Substitutions in a minibinder against the bacterial toxin MazF

The target is MazF, the toxin of the bacterial MazE/MazF pair.

Target sequence: MKRGDVVLAFYPFSSGIGGSRRPALVVQSDFYNDKLANVVIAQITTTAKNAHDRANIPISIGTPLGRQSGLLHDSVVSCINLATIHGGRIDRIIGCLSPDLMKSVDAGLRIALSL

Starting binder: HDLVDEWLDLSDDEIRARLRIIGRSPRLREALGDALRRAAVADSDDEKVALLASFLSSAAAVDPADFSADLTTSDYEGEYFIDLLRELRRARNQ

All structures and outcomes below are computed rather than measured, so read them as plausible but untested predictions.

1. A69P is predicted to bind better than the starting binder and becomes the template, the design on which further substitutions are made. Neither alanine nor proline at this loop position makes steady contact with MazF. Elsewhere, binder E30 gains a salt bridge to target R92, and binder D75 gains a hydrogen bond to the backbone of target R21. Binder R37 stops packing against target L72 but also escapes the like charge of R92. Proline restricts the backbone, so it may help indirectly by shaping the loop.

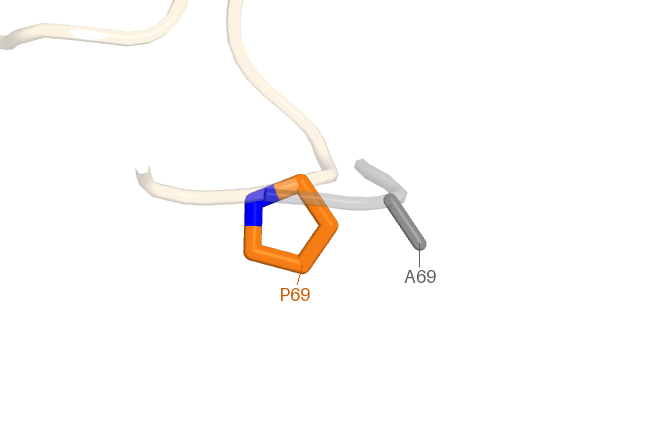
A69P, with the old side chain gray and the new one orange; target residues, blue in close-ups, are too distant to appear here. Dashes in these pictures mark polar contacts in a single prediction; the discussion ignores those that don't recur across predictions.

2. L36R+R37V+Y80P is predicted to bind far worse than the template. In the template, L36 and R37 of helix 3 rest against target L72 and G70 respectively, while Y80 of helix 5 covers target L72 and H73. The mutant cannot be placed reliably on MazF. A charge beside a leucine and a proline within a helix are both plausible liabilities, but their effects cannot be separated.

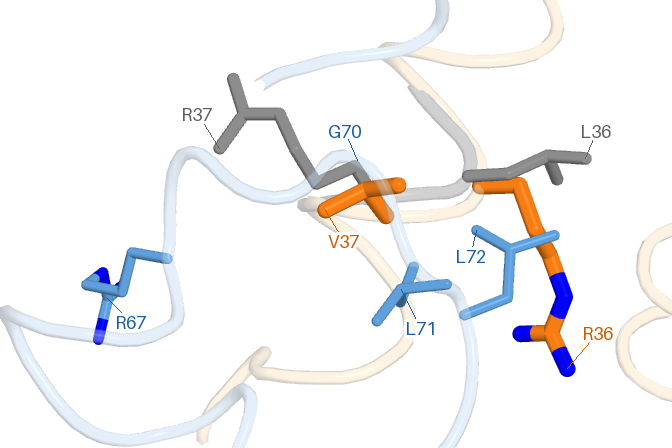
R37V and L36R, laid onto the template's pose, with target R67, G70, L71 and L72.

3. S74R sends computed binding sharply down. The binder's small loop serine sits against target R21, and with arginine there the model finds no convincing complex. The longer side chain may not fit, and its positive charge could also repel R21.

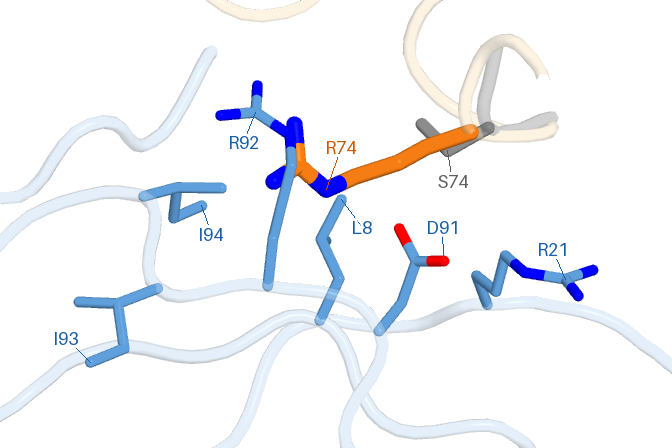
S74R, laid onto the template's pose, with target L8, R21, D91 and R92.

4. R29S is a large predicted loss. Binder R29, in helix 3, forms a salt bridge with target D91, whereas serine only grazes target R92. The bridge from binder E30 to R92 also disappears, as does the packing of binder L36 against target L72. Pairing with D91 seems to be worth more than it costs to hold an arginine near R92.

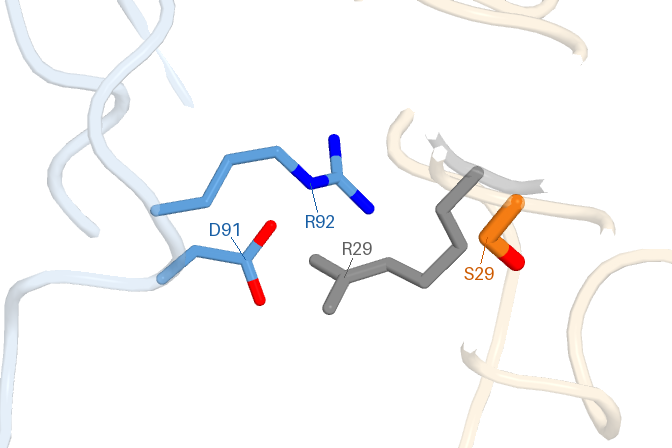
R29S beside target D91 and R92.

5. E30A+Y76L+E77D is predicted to destabilize the complex severely. Binder E30 and E77 both pair with target R92 in the template. Y76, in helix 5, lies against target L8, P23 and L72 and hydrogen bonds to the L72 backbone. Alanine removes a charge, aspartate shortens the reach of another, and leucine has neither ring nor hydroxyl. The mutant's position is too uncertain to show which matters most.

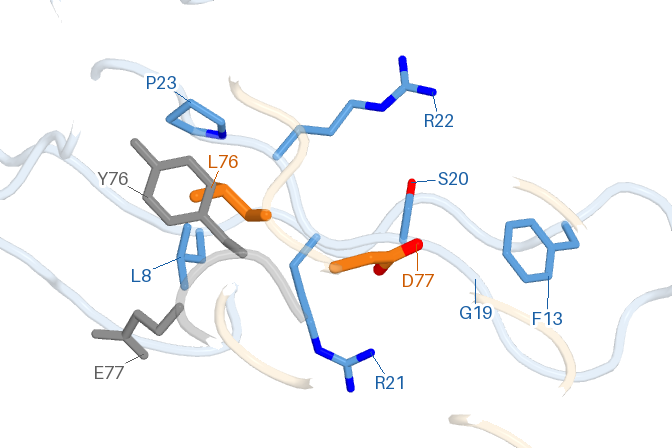
Y76L and E77D with target L8, S20, R21, R22 and P23.

6. R37K+S74K+E77T is predicted to be very harmful. It alters the binder residues that touch target G70, R21 and R92, respectively, and no dependable binding mode remains. Threonine cannot replace the salt bridge of E77, and lysine at 74 may share arginine's problems there, though neither substitution is isolated.

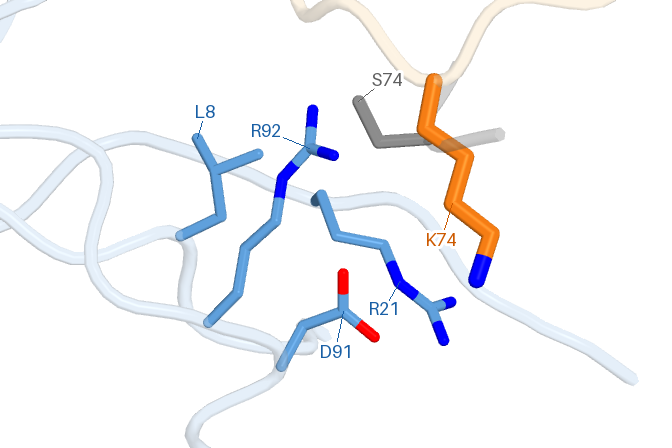
S74K with target L8, R21, D91 and R92.

7. V41I leaves computed binding about the same, so the template keeps valine. Both side chains pack against target I61 from helix 3. They are similar branched hydrophobic groups, and the extra carbon appears to be tolerated without adding anything useful.

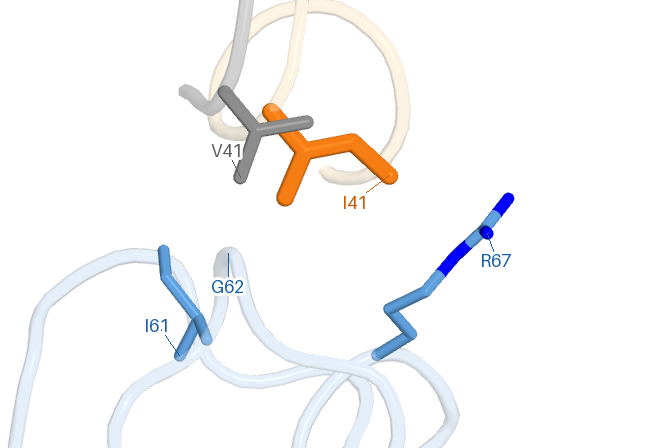
V41I near target I61, G62 and R67.

8. E30D+T72S+T73V is a predicted gain and becomes the template, with P69 retained. Neither loop threonine has a lasting target contact, but S72 and V73 both hydrogen bond through their backbones to target R21, and the serine side chain bonds to it as well. Binder D30 keeps the salt bridge to target R92, while binder L36 slips away from target L72. The loop's new hold on R21 is a likely explanation, although no single substitution can take the credit.

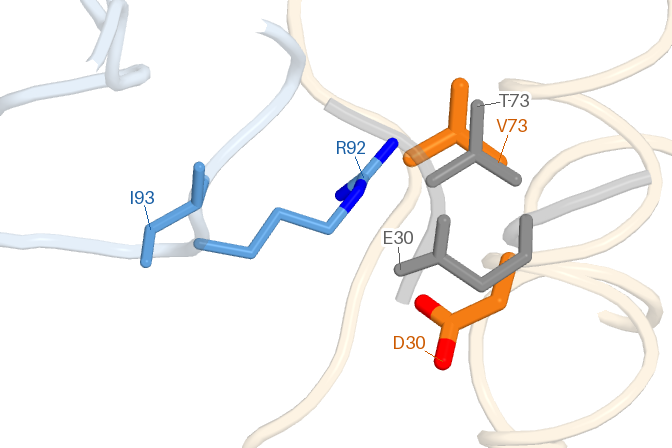
E30D and T73V with target R92 and I93.

9. E79F is predicted to bind worse than the new template. The glutamate in helix 5 forms a salt bridge with target R22, while phenylalanine finds no steady partner. Binder L36 regains its contact with target L72, but that apparently does not repay the lost charge pair.

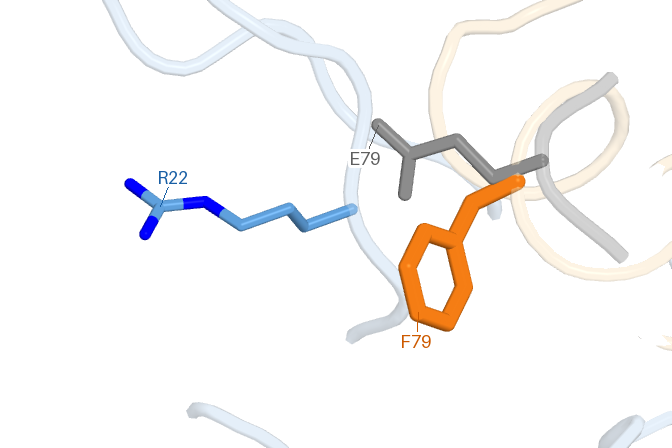
E79F beside target R22.

10. Y80M makes computed binding fall steeply. The binder's tyrosine lies against target L72 and H73, and replacing it is enough to leave the complex poorly defined. Methionine is hydrophobic but flexible, which suggests that this patch needs a broad, rigid ring.

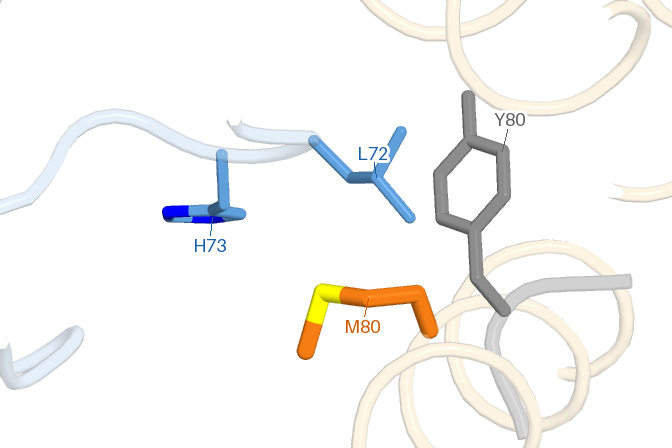
Y80M with target L72 and H73.

11. S72Y is predicted to destabilize the complex. Tyrosine still hydrogen bonds to target R21 and also packs against it, but the bonds to R21 from the binder backbone at 72 and 73 are gone. The bulky ring probably keeps the loop from lying as it does with serine.

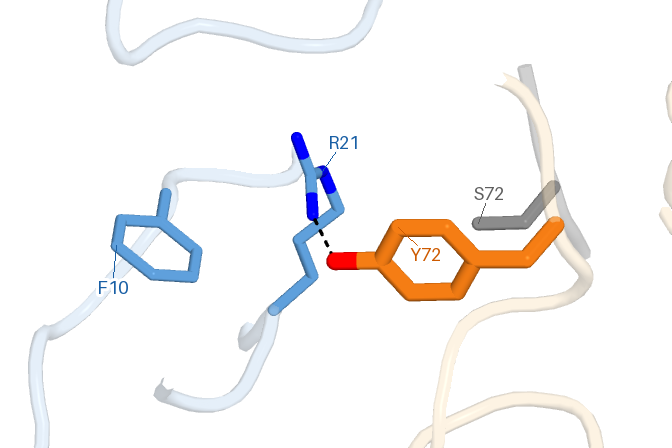
S72Y with target F10 and R21.

12. L36Y+R37E+E79R brings a large predicted loss. In the current template, L36 only brushes target L72, but R37 lies along target G70, L72 and I94 and hydrogen bonds to the I94 backbone, despite the nearby charge of R92. E79R turns the binder's salt bridge with target R22 into a likely repulsion. Any of these substitutions could contribute, and the mutant gives no trustworthy arrangement to inspect.

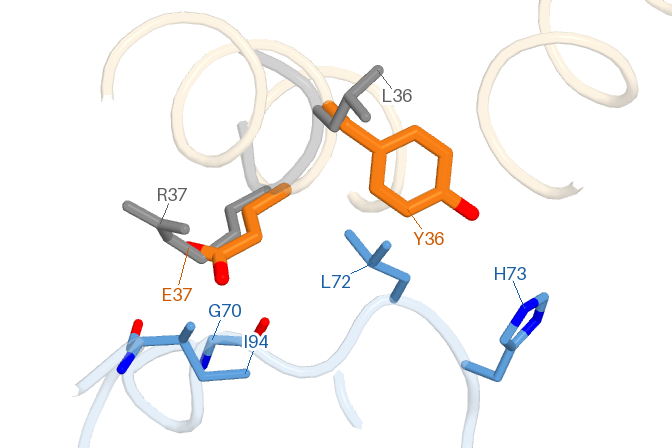
R37E and L36Y, laid onto the template's pose, with target G70, L72, H73 and I94.

13. R29A is predicted to bind much worse. Alanine loses the salt bridge to target D91 and makes no steady contact in its place, and binder V73 loses its backbone hydrogen bond to target R21. As with serine at 29, the damage spreads, suggesting that the arginine helps seat the binder as a whole.

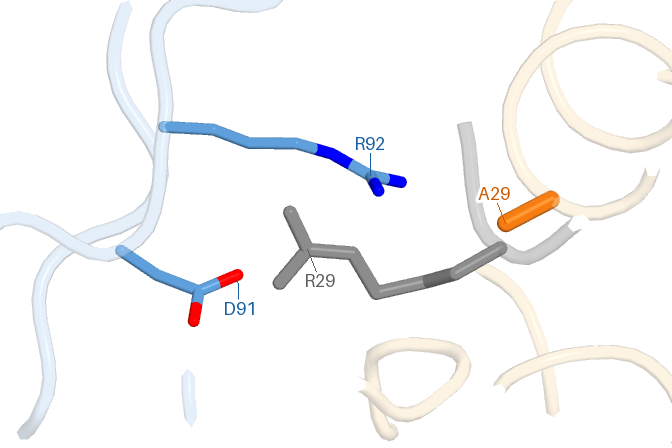
R29A beside target D91 and R92.

14. V41P+D75E+Y76F is predicted to be strongly harmful. Template V41 touches target I61 and R67, while D75 touches target S20, hydrogen bonds to the R21 backbone and pairs with R22. The mutant's placement is unresolved. Proline may distort helix 3, glutamate may overreach, and phenylalanine lacks the hydroxyl for bonding to the backbone of target L72.

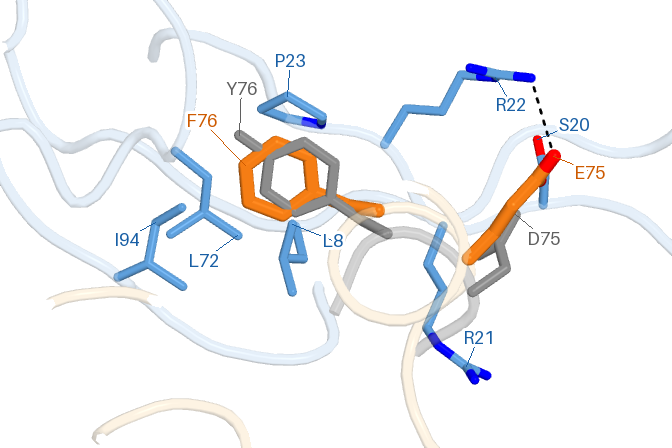
Y76F and D75E with target L8, S20, R21, R22, P23 and L72.

15. V41L+Y76L+Y80R drives computed binding far down. Both binder tyrosines that meet target L72 are replaced, along with the valine against target I61 and R67, and the model cannot dock the result with confidence. Given Y80M, losing the ring at 80 might be sufficient, so this says little about leucine at 41.

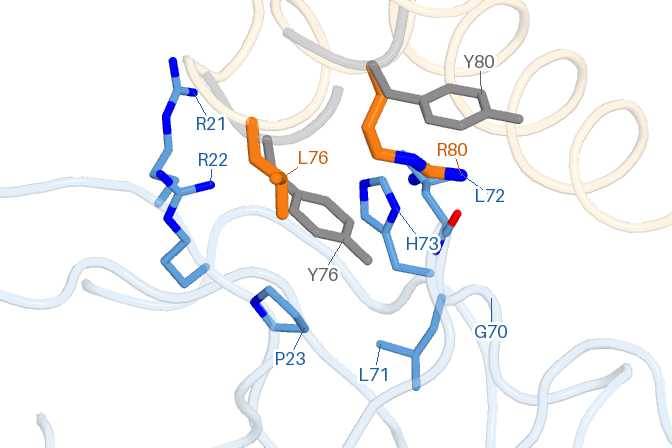
Y76L and Y80R, laid onto the template's pose, with target R21, P23, L72 and H73.

16. S74E+D75W+Y76A is predicted to destabilize the complex greatly. In the template, this stretch follows the target strand from S20 to P23, but the mutant has no well-supported fit. Tryptophan removes the charge that pairs with target R22, and alanine removes most of the packing surface at 76. Any attraction between the new glutamate and target R21 is evidently not enough to compensate.

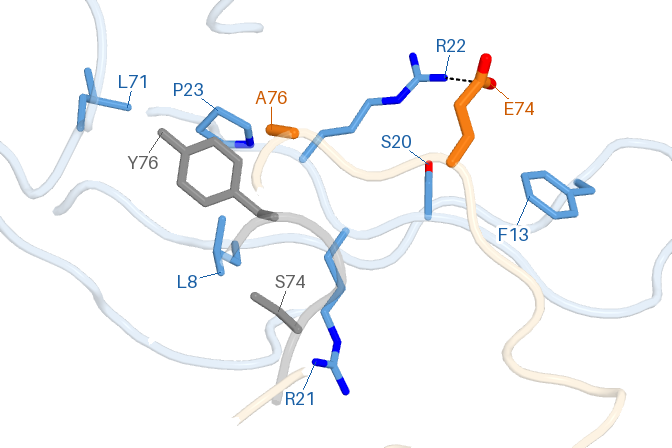
Y76A and S74E with target L8, S20, R21, R22 and P23.

17. L36I+R37Q+Y76E is predicted to bind far worse. Binder L36 has little contact to lose, but R37 and Y76 each supply both packing and a hydrogen bond to the target backbone. Glutamate at 76 would put a charge among the nonpolar target residues L8, P23 and L72. That is a plausible cause, though the mutant's own contacts cannot be established.

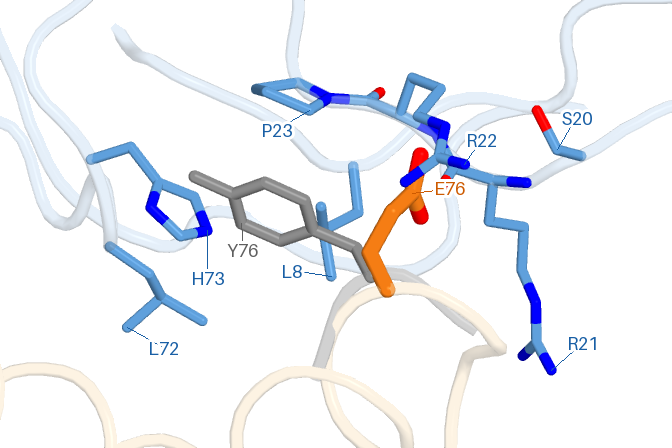
Y76E, laid onto the template's pose, with target L8, R21, P23, L72 and H73.

The best design is mutant 8, which carries A69P+E30D+T72S+T73V and is predicted to bind far better than the starting binder.

Final binder: HDLVDEWLDLSDDEIRARLRIIGRSPRLRDALGDALRRAAVADSDDEKVALLASFLSSAAAVDPADFSPDLSVSDYEGEYFIDLLRELRRARNQ

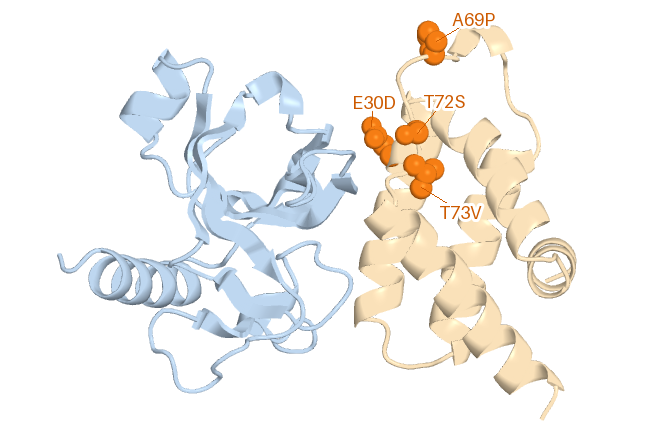
The final complex, with the target pale blue, the binder pale orange and the side chains that differ from the start as orange spheres.

Against MazF, the predictions favor aromatic packing around target L72, supported by complementary charges. Keep the binder's tyrosines at 76 and 80. The evidence is direct for Y80, while Y76 is only ever replaced alongside other residues, always with a large predicted loss. In helix 3, R37 and A40 add to this packing, and either valine or isoleucine at 41 suits target I61.

For the charge pairs, the predictions favor binder R29 opposite target D91 and binder E79 opposite target R22, each supported by single substitutions. The best design also has acidic residues at 30 and 77 for target R92, and at 75 for R22. In the binder loop, the favored pattern is proline at 69 and small serines at 72 and 74 flanking V73, which appears to let the backbone engage target R21. Avoid bulky side chains at 72 and 74, removing or reversing the paired charges, and giving up the tyrosine rings. Proline in the contact helices is also suspect, although it appears there only in combined substitutions.